# Side-chain swaps in a minibinder against a Halococcus phage repressor protein

Target, a phage repressor protein from Halococcus (possibly a single domain of it): MDYPILQFLADLDGYWIKPASMCLNLPYGRQAVASHCATLAEHGLVERHTDVAAYRIVEKGRAYLQNELSVEDLRETSDENDKDEDEDGDESG

Starting minibinder: NEEEEILRLLRTLRRMIINIIRNLIPYLARRARPRSEEEEEELEEAEQDIRDAIEDAVDLARQIRRRIRRRLSQ

Backbone model:
């Protein structure tokens, strides 16, 4: 659930989106989406609007999302001894 | 950059509209039939969700339009 919500919010580049819109675009119920968004906000991955129940991704959430993709890419090579390091081949040029 | 961002937003807007329509069709079918009190409450919630999603899509479309206008004026 975290990844699909974060990716949808990342596609919107910081625009405010309500859980109702997210639940129509993702295979989750509105209440589950709203509850999960509140949790993501507690972890600092998204920001909640003060006036309406709307959310947007923040930089920490973007970094978390990219790190999760890197972990999946490195899953084959992490068999050796991965310490959740950012080994996303930064010099492979 | 600005062009890639606009294209990403447009693709997202398209997805939002498609899913609004996917939810609107069954909502209208349910609304056209006799319903119990519980079904009326469920229908009111579905209507509100659809209205909220439409508002989000309209706001996104306005934002995209503003970005396009700014780019064309440069």
């Amino acid at each position: 659930m975290d990844y699909p919500i974060l990716q949808f919010l990342a596609d919107l580049d910081g625009y405010w989106i309500k859980p109702a819109s997210m639940c129509l675009n993702l295979p989750y119920g509105r209440q589950a989406v709203a509850s999960h968004c509140a949790t993501l906000a507690e972890h600092g991955l998204v920001e909640r609007h003060t006036d309406v129940a709307a959310y947007r991704i923040v930089e920490k959430g973007r970094a978390y999302l990219q790190n999760e993709l890197s972990v999946e890419d490195l899953r084959e090579t992490s068999d050796e001894n991965d310490k959740d390091e950012d080994e996303d081949g930064d010099e492979s040029g | 950059n600005e062009e890639e961002e606009i294209l990403r937003l447009l693709r997202t807007l398209r997805r939002m509209i498609i899913n609004i329509i996917r939810n609107l069709i069954p909502y209208l079918a349910r609304r056209a039939r006799p319903r119990s009190e519980e079904e009326e409450e469920e229908l009111e919630e579905a209507e509100q969700d659809i209205r909220d999603a439409i508002e989000d899509a309209v706001d996104l479309a306005r934002q995209i339009r503003r970005r396009i206008r700014r780019r064309l004026s440069q």

All structures and binding effects described here were computed, not measured, and may be mistaken.

## Polar contacts of the two helices

The first mutant, R15K/N23S, was predicted to bind far more weakly than the starting design. On binder helix 1, Arg15 had only grazed the target's Phe8 and Asn25, while Asn23 had rested against target Leu24. The mutant could not be placed reliably, so its contacts were unknown. Lysine keeps arginine's charge but offers fewer hydrogen bonds, and serine has less reach than asparagine; either could have mattered. The starting sequence remained the working design.

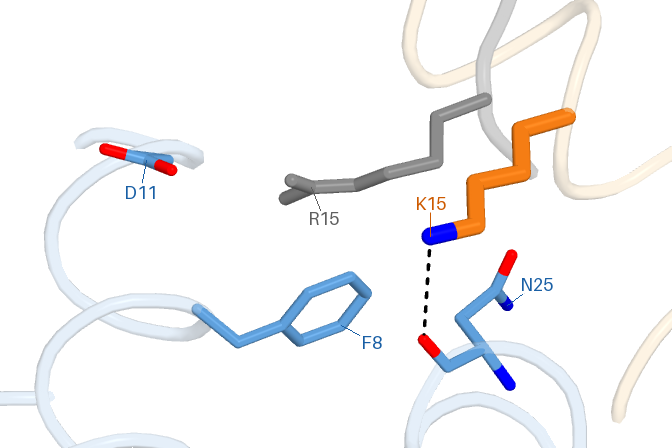
Close-up of R15K near target Phe8, Asp11 and Asn25, with the old side chain in gray, the new one in orange and target residues in blue. Here and below, any dashes link polar atoms that lie close in one sampled model; some don't hold up in repeat predictions, and the text doesn't count them.

Predicted affinity fell with D52Q, on binder helix 2. Asp52 had lain against the target's Lys18, and the glutamine mutant gave no dependable model of the complex. The swap lengthened the side chain and removed a negative charge beside a lysine, but the contacts did not establish the cause of the loss. Asp52 was retained.

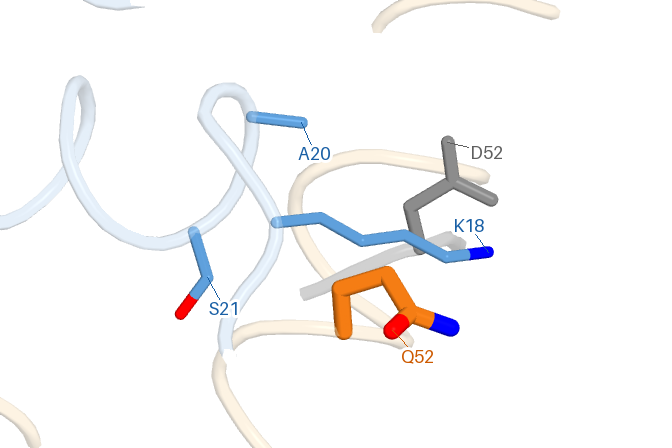
Close-up of D52Q with target Lys18, Ala20 and Ser21.

E45P/E55L was predicted to impair binding severely and was discarded. Both glutamates on binder helix 2 had formed salt bridges, Glu45 with target Arg30 and Glu55 with target Lys18. Neither replacement can make such a bridge, and proline also tends to disrupt a helix because it lacks a backbone NH. With the mutant's position on the target uncertain, these effects could not be separated.

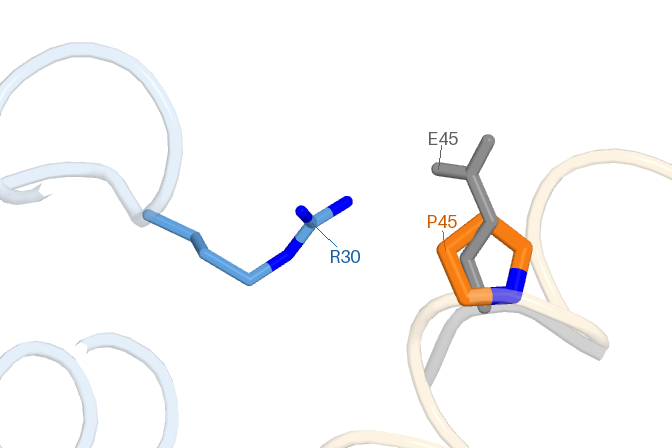
Close-up of E45P with target Arg30, the mutant laid onto the earlier design's pose.

For N19W/A53T, predicted affinity dropped sharply. Binder Asn19, on helix 1, had fitted against target Leu24 and Asn25 and hydrogen-bonded to the latter, while Ala53 on helix 2 had sat against target Ser21. No trustworthy pose emerged for the mutant. Both replacements were bulkier, so crowding was a plausible cause, as was loss of the asparagine's hydrogen bond. Neither swap was kept.

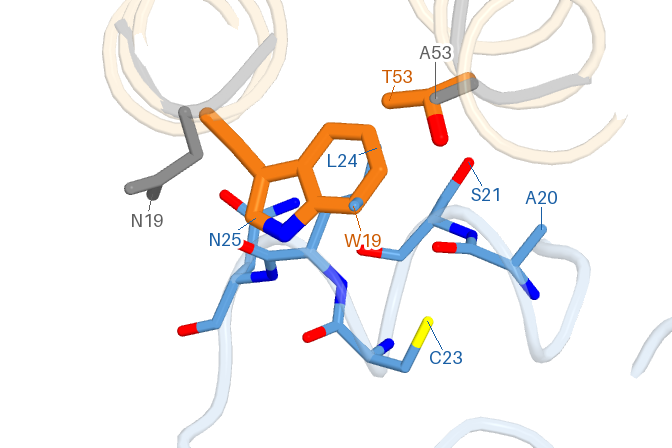
Close-up of N19W/A53T with target Ala20, Ser21, Cys23, Leu24 and Asn25, the mutant laid onto the earlier design's pose.

The single swap N19Y was predicted to bind worse than the working design. Again the complex could not be modelled with confidence. Changing binder position 19 was thus enough by itself to produce a loss, perhaps because an aromatic ring could not reproduce the compact amide's fit against target Leu24 and its hydrogen bond to Asn25. Asn19 stayed.

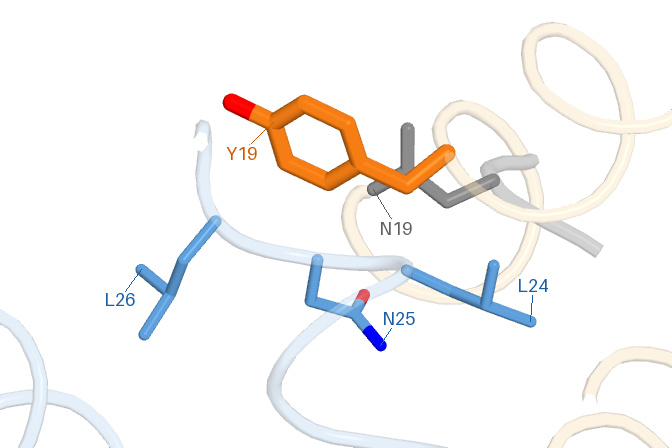
Close-up of N19Y with target Leu24, Asn25 and Leu26.

## The periphery of the interface

E39D left predicted affinity essentially unchanged and was not adopted. At this position, early in binder helix 2, neither glutamate nor aspartate made lasting contact with the target, consistent with the lack of effect. Elsewhere, binder Leu60 came to rest on target Tyr15, without evident benefit.

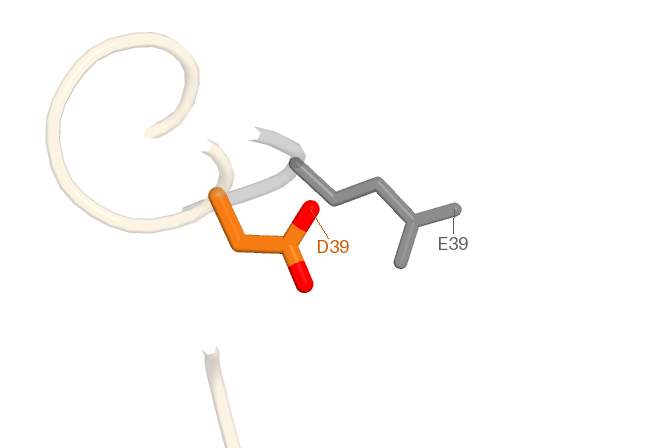
Close-up of E39D, with no target residue near enough to be drawn.

With E5I, predicted affinity rose greatly. Glu5, near the start of binder helix 1, had made no persistent contact with the target, whereas Ile5 lay against Asp13 in a target loop. The swap probably helped both by adding contact surface and by removing a negative charge that the aspartate would repel. This mutant became the working design.

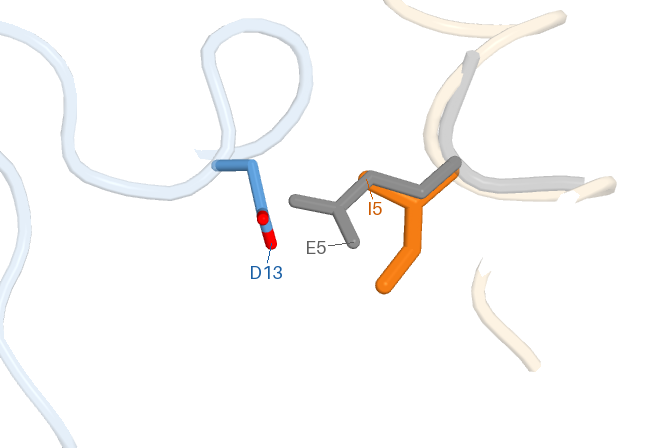
Close-up of E5I with target Asp13.

## The acidic face of helix 2

D49N was predicted to bind about as well as the working design. Binder Asp49 had touched target Ala20 and formed a salt bridge with Arg30. Asn49 preserved the Ala20 contact and hydrogen-bonded to the arginine instead, suggesting that a neutral polar group of the same size could serve here. Asp49 was left in place.

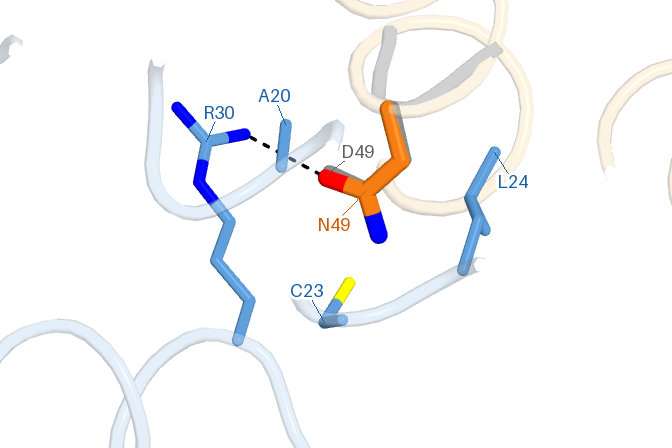
Close-up of D49N with target Ala20, Cys23, Leu24 and Arg30.

The D52E mutant was predicted to bind more tightly. Binder Asp52 had lain against target Lys18 and Ala20, but Glu52 kept only the Ala20 contact, and the salt bridge between binder Arg8 and target Asp13 also disappeared. The contacts therefore did not explain the gain. Glutamate generally suits a helix better than aspartate, but so does glutamine, which had fared badly here. D52E joined E5I in the working design.

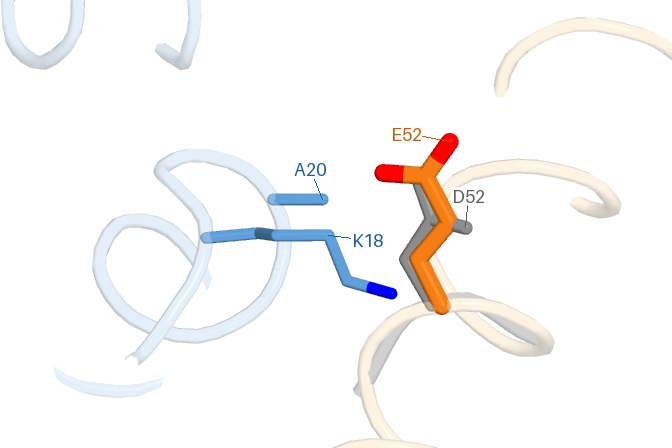
Close-up of D52E with target Lys18 and Ala20.

E55Y had no appreciable effect on predicted binding and was set aside. The salt bridge from binder Glu55 to target Lys18 was lost, and the tyrosine found no stable partner. However, binder Glu52 now bridged to Lys18 and made a backbone hydrogen bond with target Ser21, and binder Arg8 regained its bridge to target Asp13. These gains may have offset the loss, with one glutamate standing in for another.

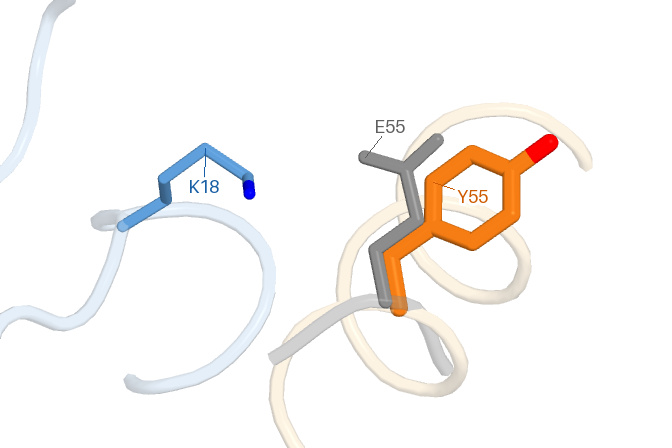
Close-up of E55Y with target Lys18.

Predicted affinity also held steady with E52S. Where binder Glu52 had touched target Ala20, the shorter serine hydrogen-bonded to target Lys18. A negative charge was apparently not required at position 52 in this background, so charge alone was an unlikely explanation for the earlier result with glutamine. The working design kept Glu52.

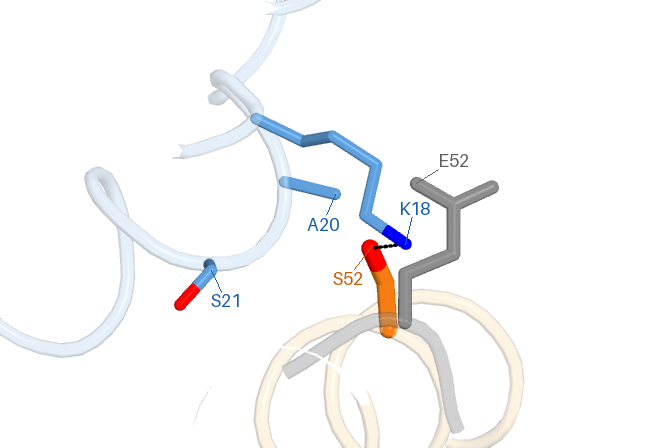
Close-up of E52S with target Lys18, Ala20 and Ser21.

E55D was predicted neither to improve nor to impair binding, and was not carried forward. The shorter aspartate only brushed target Lys18, with which binder Glu55 had formed a salt bridge, while binder Arg8 again paired with target Asp13. Together with the tyrosine mutant, this suggested that the bridge from position 55 was dispensable, at least when other contacts formed.

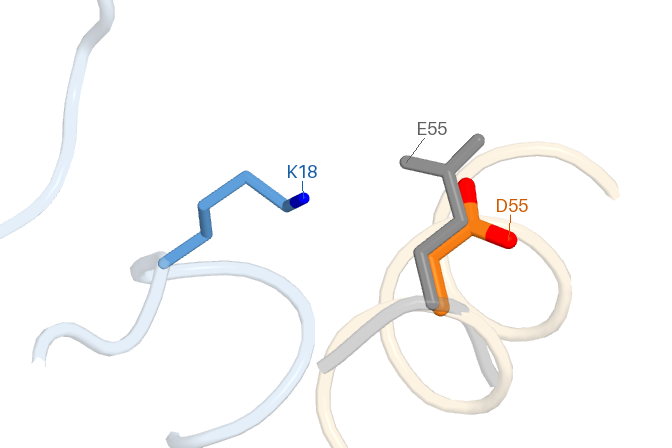
Close-up of E55D with target Lys18.

D49N, repeated now that the working design carried E5I/D52E, again made little difference to predicted affinity. Binder Asp49 had contacted target Ala20 and Arg30, forming a salt bridge with the latter; Asn49 stayed against the alanine and hydrogen-bonded to the arginine. This time binder Glu52 took up a salt bridge with Arg30, possibly compensating for the missing charge. Asp49 was again retained.

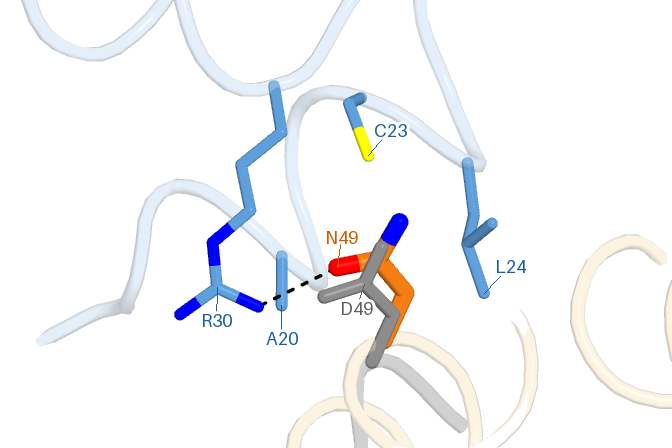
Close-up of D49N with target Ala20, Cys23, Leu24 and Arg30.

## Contacts around target Asn25 and the Asp13–Lys18 loop

N19E was predicted to bind far worse and was rejected. Binder Asn19 had been nestled against target Leu24 and Asn25, hydrogen-bonded to the latter, and the mutant yielded no reliable pose. Glutamate is longer, is charged and cannot donate a side-chain hydrogen bond. Since aromatic replacements had also lost predicted affinity, the site seemed to favor asparagine's particular size and bonding pattern.

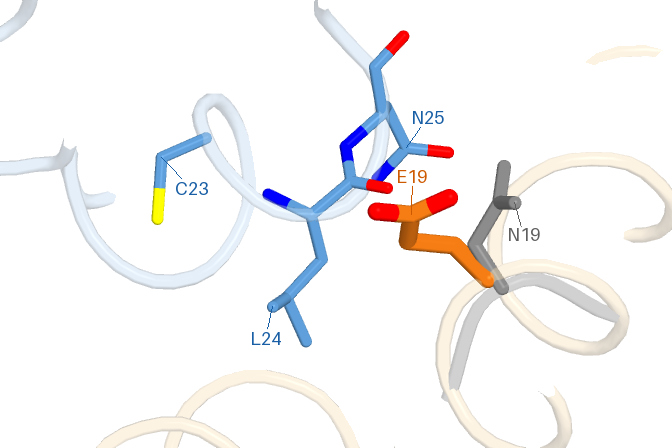
Close-up of N19E with target Cys23, Leu24 and Asn25, the mutant laid onto the earlier design's pose.

R67F, near the end of binder helix 2, was predicted to impair binding. Arg67 had made a salt bridge with target Asp13 and a hydrogen bond with target Tyr15. Phenylalanine can do neither and did not settle against the target, which probably accounted for the loss. A new contact between binder Leu60 and target Tyr15 was evidently too little to compensate, and Arg67 stayed.

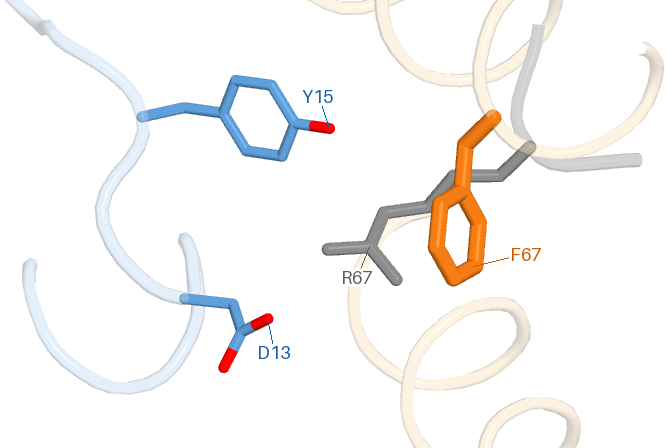
Close-up of R67F with target Asp13 and Tyr15.

The N23H/E45A mutant was predicted to bind better and became the working design. Binder His23 rested on target Leu24 as the asparagine had, perhaps offering it a broader surface. On helix 2, Glu45 had by now been only marginally in touch with target Arg30, and alanine, which favors helices, made no regular contact. Binder Leu60 gained target Tyr15, while binder Arg15, Met16 and Ala53 stopped leaning on target Asn25, Ile17 and Ser21, respectively. These shifts gave no clear explanation, and neither swap could be credited alone.

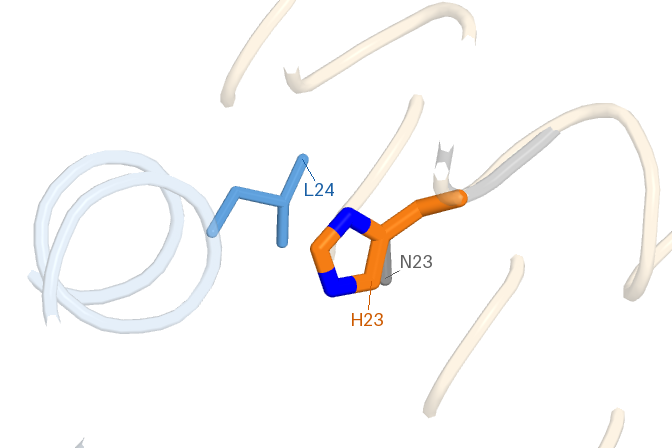
Close-up of N23H with target Leu24.

Predicted affinity fell steeply with R15M/R67S, which was not kept. Binder Arg15 had been hydrogen-bonded to the backbone of target Asn25, a residue that methionine only skimmed. Ser67 lost the arginine's links to target Asp13 and Tyr15. Binder Met16 and Ala53 recovered their contacts with target Ile17 and Ser21, but binder Leu9 lost target Tyr15. The R67F result suggested that removing Arg67 contributed, though the share due to R15M was unresolved.

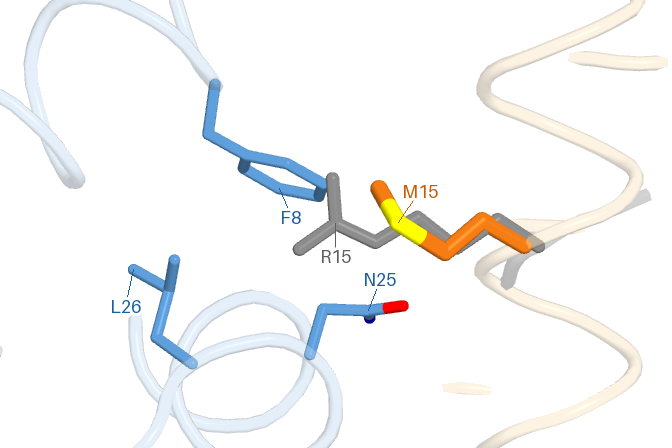
Close-up of R15M with target Phe8, Asn25 and Leu26.

T12V/D56Q was predicted to bind much more weakly, and the working design was unchanged. On binder helix 1, Val12 added target Phe8 and Asp11 to the threonine's contact with Leu12. On helix 2, Gln56 still lay against target Ile17, Lys18 and Ser21, and made hydrogen bonds involving the backbone at target Tyr15, Trp16 and Lys18. However, it lacked Asp56's salt bridge to Lys18 and hydrogen bond to Ser21.

Elsewhere, binder Asp59 and Leu60 gained hydrogen bonds with target Tyr15, and binder Ala53 met target Ser21, while binder Leu9, Met16 and Glu52 lost their contacts with target Tyr15, Phe8 and Lys18, respectively. The new contacts may have been poor substitutes for a well-placed carboxylate, although neither swap was tested alone.

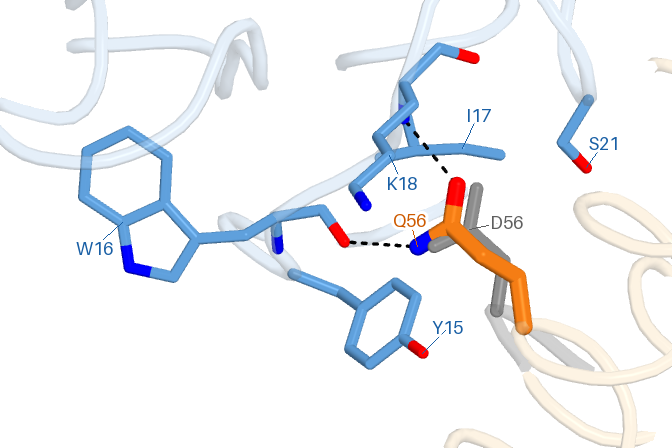
Close-up of D56Q with target Tyr15, Trp16, Ile17, Lys18 and Ser21.

## The resulting design and the target's preferences

The best design overall carried E5I/N23H/E45A/D52E. It was predicted to bind far more tightly than the starting minibinder, and its interface was modelled with confidence.

Final sequence: NEEEIILRLLRTLRRMIINIIRHLIPYLARRARPRSEEEEEELEAAEQDIREAIEDAVDLARQIRRRIRRRLSQ

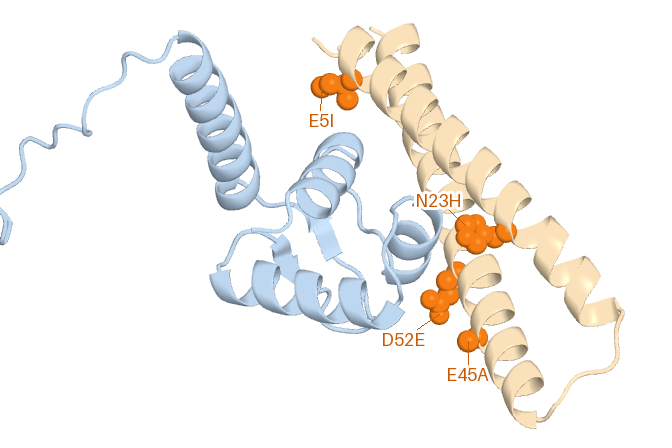
The whole final complex, with the target in pale blue, the binder in pale orange and the side chains that differ from the start as orange spheres.

On binder helix 1, the predictions favored isoleucine over glutamate at position 5, beside target Asp13, and asparagine at position 19, against target Leu24 and Asn25. Binder His23 also covered Leu24, though it was tested only with E45A. Binder Leu9, Met16 and, from helix 2, Leu60 supplied nonpolar contact with a target patch formed by Phe8, Leu12 and Tyr15, but were never varied. Binder Arg8 paired with target Asp13, and binder Arg15 bonded to the backbone of target Asn25.

On binder helix 2, the predictions favored arginine at position 67, reaching target Asp13 and Tyr15, and were consistent with keeping Asp56 against target Lys18 and Ser21. The other acidic positions were more forgiving: binder position 49 accepted aspartate or asparagine facing target Arg30, position 52 did equally well with glutamate or serine, and position 55 tolerated aspartate or tyrosine.

The predictions argued against aromatic or acidic residues at binder position 19, glutamine at 52 and the loss of Arg67. Proline at 45 and replacements of Arg15 or Asp56 also warranted caution, although each appeared only alongside another swap.